Antibody Fv variants against PTS lactose/cellobiose transporter subunit IIA

The binder covers a mostly helical surface of PTS lactose/cellobiose transporter subunit IIA from Lactobacillales, where nonpolar side chains lie among acidic and basic ones. All structures here are predicted, and every effect on binding is computed from them rather than measured.

Target sequence: MGEKVNEEQEKLNRDDLNEISMQVILHAGNAREQLLNILDKLADPVFDQATIEADFNKAKKELNEAHSKQTAMIQKEAEGEFIPYSVLFVHSQDTLMTIQSELLMTEKMIKIVRSLRNG

Starting Fv: VH: QVQLVQSGAEVKKPGASVKVSCKASGYTSTYFIMNWMRQAPGQGLEWMGWILSAIGLTTYADKFQGRVTFTLDTSISTAYMELSRLRSDDTAVYYCARLEITEDGVGLHYWGQGTLVTVSS VL: DVVMTQSPLSLPVTLGQPASISCRSSQSLFNSFLGNLLHWYLQKPGQSPQLLIYLASNRASGVPDRFSGSGSGTDFTLKISRVEAEDVGVYYCMQDFRTPYTFGQGTKLEIK

Folding the sequences together gives this model.
Amino acid sequence: MGEKVNEEQEKLNRDDLNEISMQVILHAGNAREQLLNILDKLADPVFDQATIEADFNKAKKELNEAHSKQTAMIQKEAEGEFIPYSVLFVHSQDTLMTIQSELLMTEKMIKIVRSLRNG
Amino acid sequence: QVQLVQSGAEVKKPGASVKVSCKASGYTSTYFIMNWMRQAPGQGLEWMGWILSAIGLTTYADKFQGRVTFTLDTSISTAYMELSRLRSDDTAVYYCARLEITEDGVGLHYWGQGTLVTVSS
Amino acid sequence: DVVMTQSPLSLPVTLGQPASISCRSSQSLFNSFLGNLLHWYLQKPGQSPQLLIYLASNRASGVPDRFSGSGSGTDFTLKISRVEAEDVGVYYCMQDFRTPYTFGQGTKLEIK
């Protein structure tokens, strides 16, 4: 693992990661709230497909914001920048991936519910 | 829209403890970060720390470390701040505020109405 | 701790005239992933603080466009292009770059 020192001799520290981590967690939470709302609506005998799609797109947007921060970090490490260890950062990544899985499952549940109602 | 409603004003003697509640209502995320601030009479705002809802992780400003405890009761959407071994210079209005990321921006969007804690002999 | 220094601390302004508030931090507030972690709040008389500007230059929703924020690193400015009676209160800059999070001393804006 290499440490990159730029011309300003500035490098990431744990506090920088903790601030990023908090925003990843907040975005993931916003996404999860939308997914839970979708699941509640799918349990209703009558639901509006346009509203379901809007909520799902909001969840995707939130997770895309979180992934954008993850991708930027991965890119800096690939370029040789040292990324310090942070337990909060690891927790934020676990949270992000857990809710990404919930996004996929919610998408499938939307399809299943639509199929069952057509039958 | 989240609304934060805090418990009522309290009068305490030096050496006592106070526990301020902050109840959230309306739309709310499963994951949030509750910040606590205080404002002594005629003074500016002072950050006391935050609590992360998912795992109860806390960060306290050094001057309050050992005297303050943040807790959550997620079943009733309520955060608590407890400050022990009160001194007269702890007299202040105490605020809860949630860190939010919304289409309206990033920051402490929703603040409680404040709880006056008066510490006097 | 990051020290936040506001000036002026008292700002009497004639209704309809511009106002400008400076905030200086003891160290850079720039996060390479998040930008400048500097925010502005207004506390109107008898009220809780409300967010005006986040990340140095972005207006929170519902904030009139006469408010603008600028600056980077250690030097930040809040401007009001035409002060209205409802703008009375205490303005605080706040950093969440490093714990403990800190506020400036406040700038009391009054209509003279």

Numbering is sequential along each chain. Each variant is made from, and compared with, the reference: the best design so far, initially the starting Fv.

Variant 1. What does heavy-chain Tyr27His + Thr30Arg do in CDR-H1? Result: Predicted binding is essentially unchanged. His27 loses the tyrosine's contact with target Glu33, while Arg30 forms a salt bridge to that glutamate but sits near the like-charged target Arg32. Gains and costs may cancel.

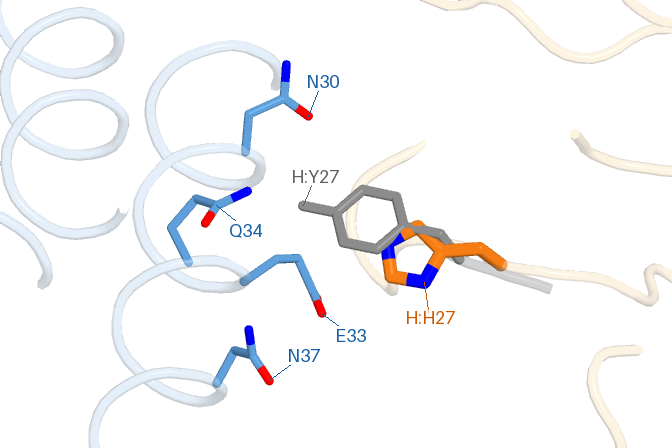
Heavy-chain Tyr27His near target Glu33 and Asn37, with the old side chain gray, the new one orange and target residues blue. Dashes in these pictures mark polar contacts in a single prediction; some don't hold up in repeat predictions, and the text doesn't count them.

Variant 2. How does heavy-chain Leu57Gly + light-chain Asp96His fare? Result: It ranks far worse. In the reference, Leu57 grazes target Leu88 and Asp96 lies near the similarly charged target Glu19. The variant cannot be placed reliably on the target, so contacts offer no explanation.

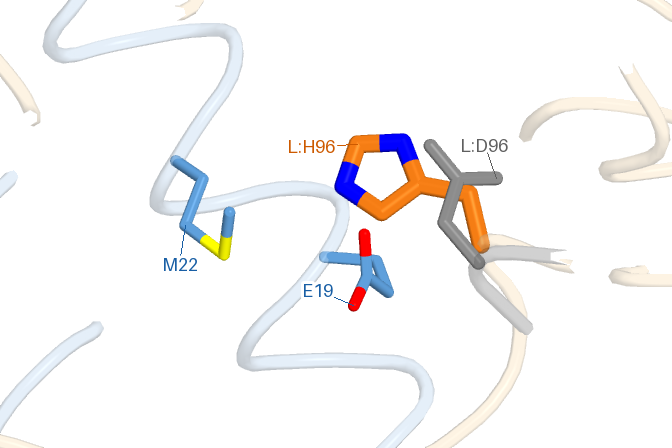
Light-chain Asp96His near target Glu19 and Met22.

Variant 3. What follows from heavy-chain Leu57Tyr + Ile101Ala? Result: Predicted binding is improved, and this becomes the reference. In CDR-H2, Tyr57 rests against target Leu88, which leucine hardly reaches. In CDR-H3, Ala101 retains contact with target Leu26 and His27 and the backbone hydrogen bond to target Asn30, while heavy-chain Val106 takes over at target Gln23. The ring's reach, a less crowded loop or both may help.

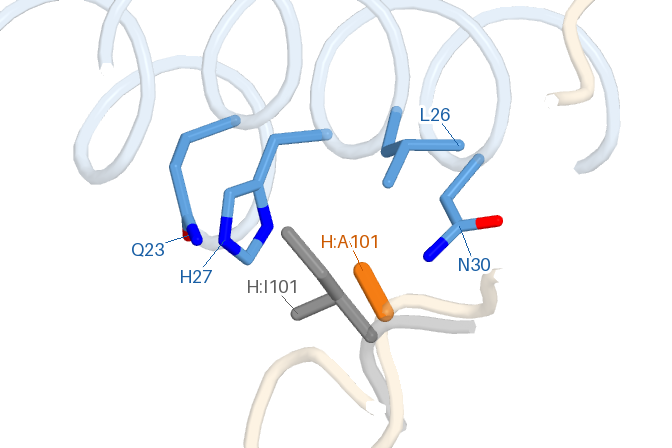
Heavy-chain Ile101Ala with target Gln23, Leu26, His27 and Asn30.

Variant 4. How does heavy-chain Thr28Arg + light-chain Arg98Tyr compare? Result: It ranks about the same. Arg28 trades a hydrogen bond with target Glu33 for one with target Asn37 and a salt bridge to target Asp40. Tyr98 forfeits salt bridges to target Asp15 and Asp16, perhaps offsetting that gain.

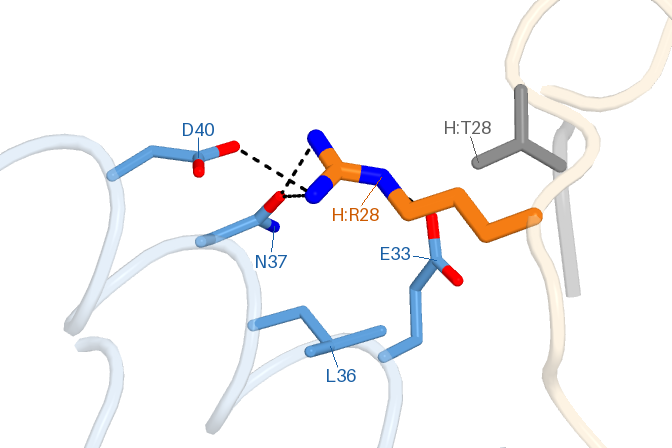
Heavy-chain Thr28Arg with target Glu33, Asn37 and Asp40.

Variant 5. What happens with heavy-chain Ser29Leu + light-chain Tyr101Leu? Result: Predicted binding is greatly reduced. Leu29 settles against target Glu33, but Leu101 in CDR-L3 loses both the hydrogen bond and the packing that tyrosine makes with target Glu19. The missing ring and hydroxyl seem the likelier cause.

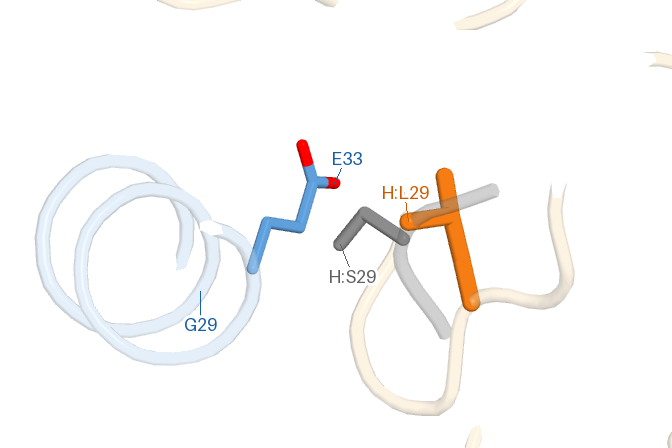
Heavy-chain Ser29Leu beside target Gly29 and Glu33.

Variant 6. Where does light-chain Phe33Ser + Arg98Ile rank? Result: It is roughly level with the reference. In CDR-L1, Ser33 gives up the ring's contacts with target Leu12, Ala72 and Met73 but hydrogen-bonds to target Lys76. Ile98 loses arginine's salt bridges and lies against target Lys11, Leu12 and Asp15. The new contacts may compensate for the old.

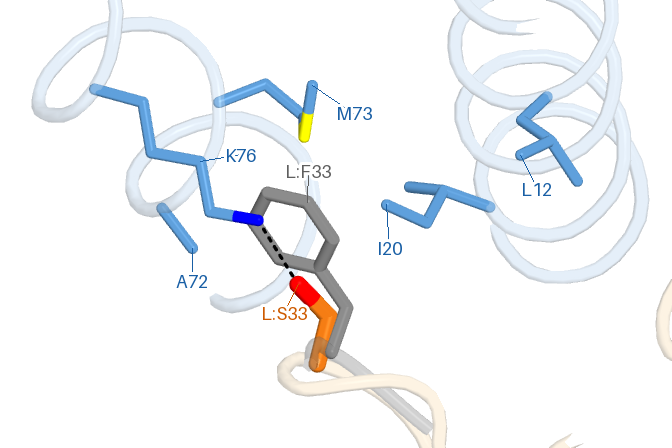
Light-chain Phe33Ser with target Ile20, Met73 and Lys76.

Variant 7. What is the effect of heavy-chain Tyr57Ile + light-chain Tyr101Leu? Result: The variant is far inferior by the score. Ile57 loses target Leu88, and Leu101 again loses target Glu19. Both aliphatic side chains may be too short to stand in for tyrosine.

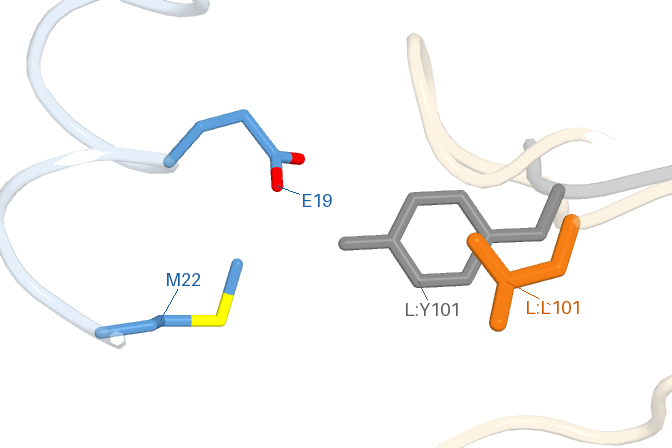
Light-chain Tyr101Leu near target Glu19 and Met22.

Variant 8. How does heavy-chain Ile33Met + light-chain Leu34His perform? Result: It is predicted to bind much worse. Met33 keeps target Met22 but loses target Leu26, while His34 adds contact with target Lys69. Light-chain Tyr101, though not substituted, disengages from target Glu19, which may contribute to the drop.

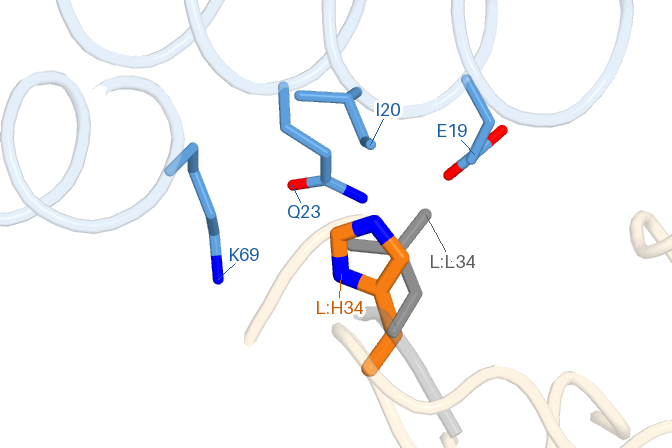
Light-chain Leu34His with target Glu19, Gln23 and Lys69.

Variant 9. What does heavy-chain Leu99Gly + Ala101Ser do in CDR-H3? Result: It ranks far worse. Glycine has no side chain to cover target Leu26, and Ser101 loses target His27 and the backbone hydrogen bond to target Asn30. Less nonpolar cover and a looser loop are plausible causes.

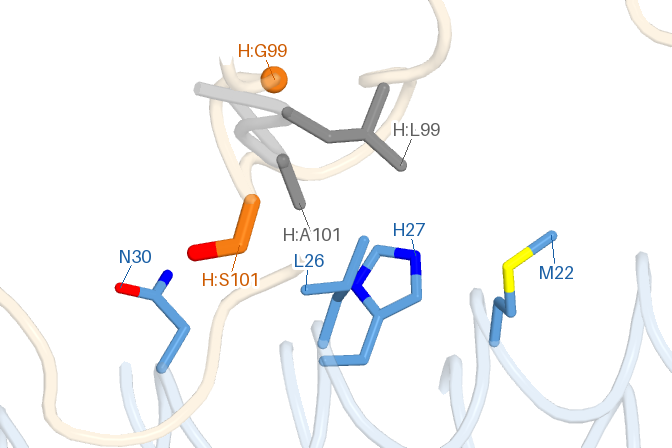
Heavy-chain Leu99Gly + Ala101Ser with target Leu26, His27 and Asn30.

Variant 10. What comes of heavy-chain Ala101Leu + light-chain Phe33Leu? Result: Predicted binding is reduced. Leu101 adds bulk without new partners, and Leu33 no longer reaches target Leu12 or Lys76. Serine at light-chain position 33 sheds more packing in a variant that holds its rank, so these losses alone are a poor explanation.

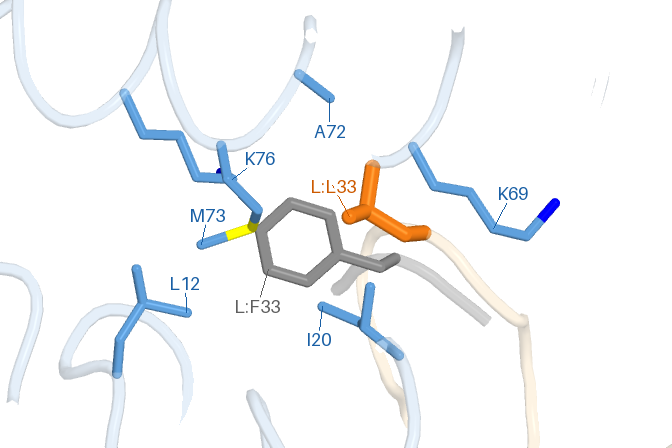
Light-chain Phe33Leu with target Leu12, Ile20 and Lys76.

Variant 11. How does heavy-chain Leu52Tyr + Val106Ile compare? Result: The score barely separates it from the reference. Tyr52 reaches target Leu88 and hydrogen-bonds to target His91, but heavy-chain Ile55 loses that histidine, suggesting that one contact replaces another. Ile106 meets target Gln23 and Leu26 just as valine does.

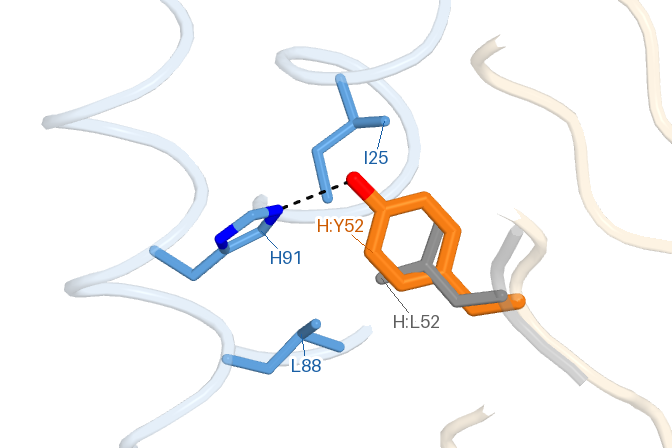
Heavy-chain Leu52Tyr with target Ile25, Leu88 and His91.

Variant 12. What happens with heavy-chain Ala54Asp + light-chain Phe97Lys? Result: It ranks better and becomes the reference. Asp54 packs against and hydrogen-bonds to target His91, which alanine only brushes. Lys97 makes little direct contact, but its charge may suit nearby target Asp15, Asp16 and Glu19. Light-chain Thr99 also gains a hydrogen bond to target Asp15. Either substitution could be responsible.

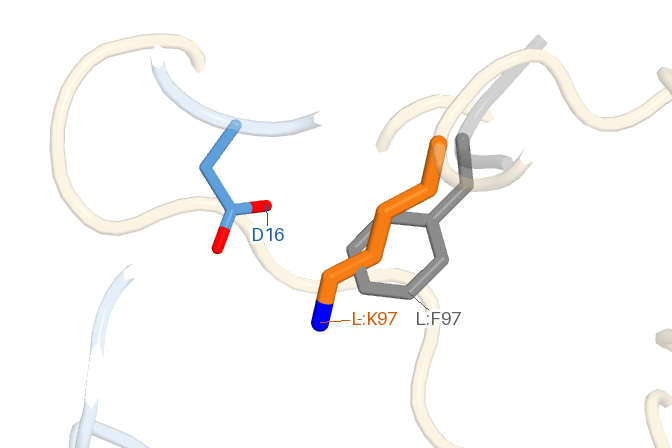
Light-chain Phe97Lys near target Asp16.

Variant 13. Where does heavy-chain Tyr31Asn + Ala101Gly stand? Result: It is inferior by the score. Asn31 makes new hydrogen bonds to target Leu26, Asn30 and Glu33 but loses target Ile25 and Arg32. Gly101 keeps its backbone hydrogen bond yet no longer covers target Leu26 and His27. The polar gains apparently fail to repay the lost packing.

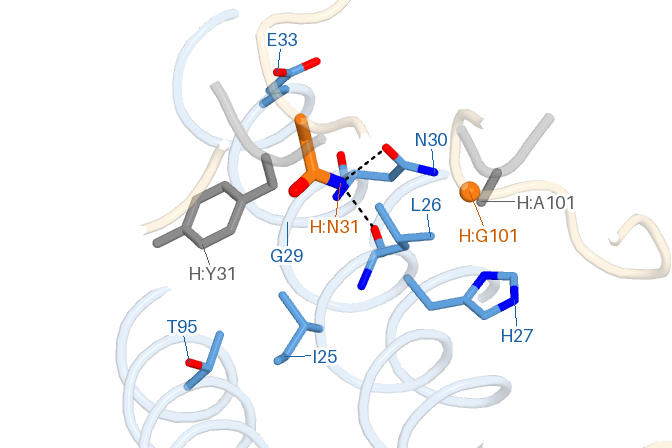
Heavy-chain Tyr31Asn + Ala101Gly with target Ile25, Leu26, His27 and Asn30.

Variant 14. What follows from heavy-chain Tyr27Phe + light-chain Leu34Asp? Result: Predicted binding is about unchanged. Phe27 loses only a marginal contact with target Glu33. Asp34 exchanges leucine's packing for a salt bridge to target Lys69. That bridge may balance both charge repulsion near target Glu19 and the loss of light-chain Tyr101's hydrogen bond to it.

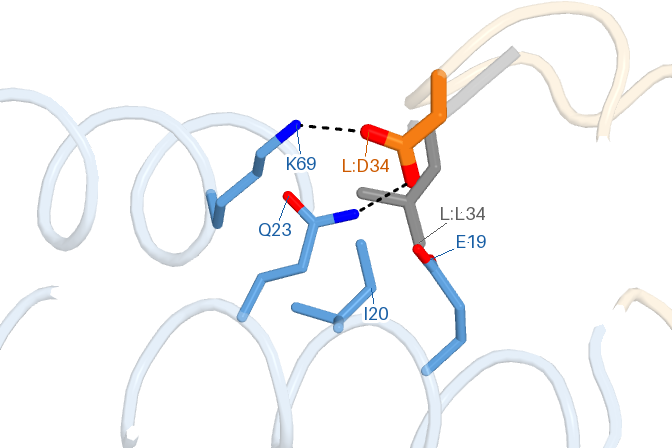
Light-chain Leu34Asp with target Glu19 and Lys69.

Variant 15. How does heavy-chain Ile33Met + light-chain Thr99Arg fare? Result: It is predicted to bind worse. Met33 again loses target Leu26. Arg99 drops threonine's hydrogen bonds to target Asp15, and light-chain Arg98 loses its bond to target Asn13. A short hydroxyl-bearing side chain may fit here better than a long cation, though methionine could also be at fault.

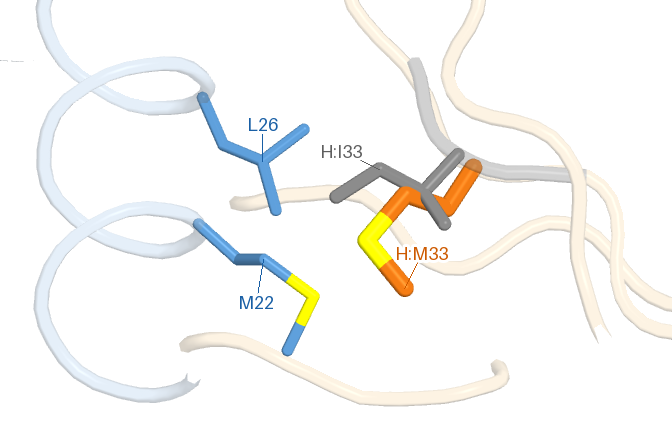
Heavy-chain Ile33Met beside target Met22 and Leu26.

Variant 16. What is the effect of heavy-chain Ile33Val + light-chain Phe33Val? Result: The variant is superior by the score and becomes the reference. Light-chain Val33 sits against target Ile20, Lys69 and Ala72. Light-chain Ser32 and Lys97 gain polar contacts with target Lys76 and Asp16 respectively, as does heavy-chain Ser29 with target Glu33, perhaps because smaller side chains let the loops settle. Heavy-chain Val33 keeps target Met22 but loses target Leu26, so that loss alone is unlikely to explain the methionine variants.

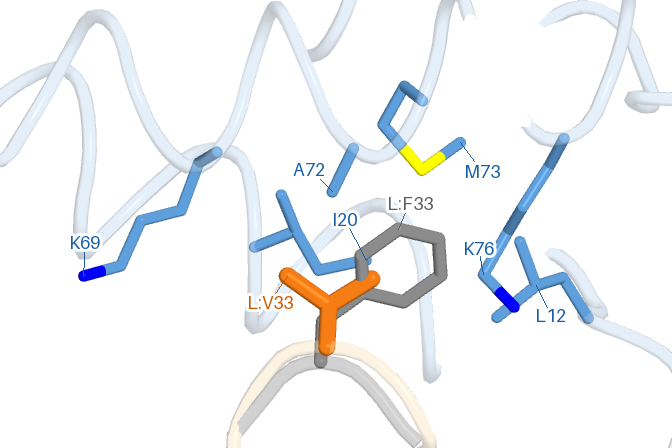
Light-chain Phe33Val with target Ile20, Lys69 and Ala72.

Variant 17. What comes of heavy-chain Asp54Asn + light-chain Leu34Phe? Result: It ranks worse. Asn54 keeps the hydrogen bond to target His91 but not the packing, and Phe34 touches the same residues as leucine. Light-chain Val33 loses target Ala72 and light-chain Lys97 its salt bridge to target Asp16, possibly because the ring shifts neighboring loops.

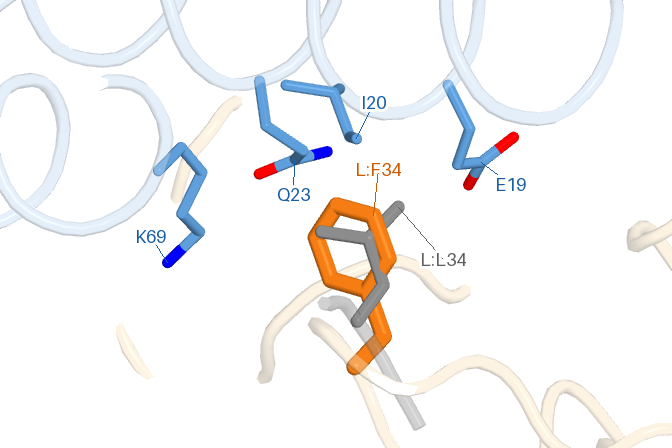
Light-chain Leu34Phe with target Glu19, Ile20, Gln23 and Lys69.

The best design is variant 16, which has a confidently predicted interface and ranks far better than the start. It carries heavy-chain Ile33Val + Ala54Asp + Leu57Tyr + Ile101Ala and light-chain Phe33Val + Phe97Lys.

Final Fv: VH: QVQLVQSGAEVKKPGASVKVSCKASGYTSTYFVMNWMRQAPGQGLEWMGWILSDIGYTTYADKFQGRVTFTLDTSISTAYMELSRLRSDDTAVYYCARLEATEDGVGLHYWGQGTLVTVSS VL: DVVMTQSPLSLPVTLGQPASISCRSSQSLFNSVLGNLLHWYLQKPGQSPQLLIYLASNRASGVPDRFSGSGSGTDFTLKISRVEAEDVGVYYCMQDKRTPYTFGQGTKLEIK

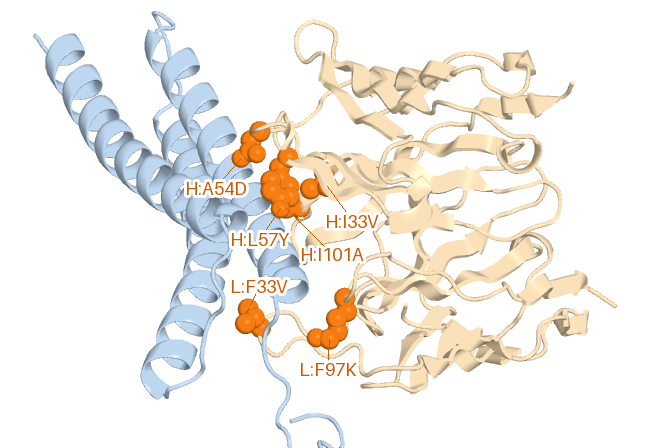
The final complex, with the target pale blue, the binder pale orange and side chains that differ from the start as orange spheres.

What does this target want from a binder? Because the substitutions come in pairs, preferences at single positions are inferences. On the heavy chain, the predictions favor nonpolar cover for target Met22, Leu26 and His27, supplied by Val33, Trp50, Leu99 and a small Ala101. They also favor heavy-chain Tyr57 for its reach to target Leu88, and heavy-chain Asp54 as a hydrogen-bond partner for target His91.

On the light chain, they favor compact Val33 near target Ile20, Tyr101 against target Glu19, and Lys97 and Thr99 facing acidic target Asp15 and Asp16. Variants altered at heavy-chain position 27 or light-chain position 98 hold their rank. The predictions argue against glycine at heavy-chain positions 57, 99 and 101, methionine at heavy-chain 33, rings at light-chain 34 and leucine at light-chain 101.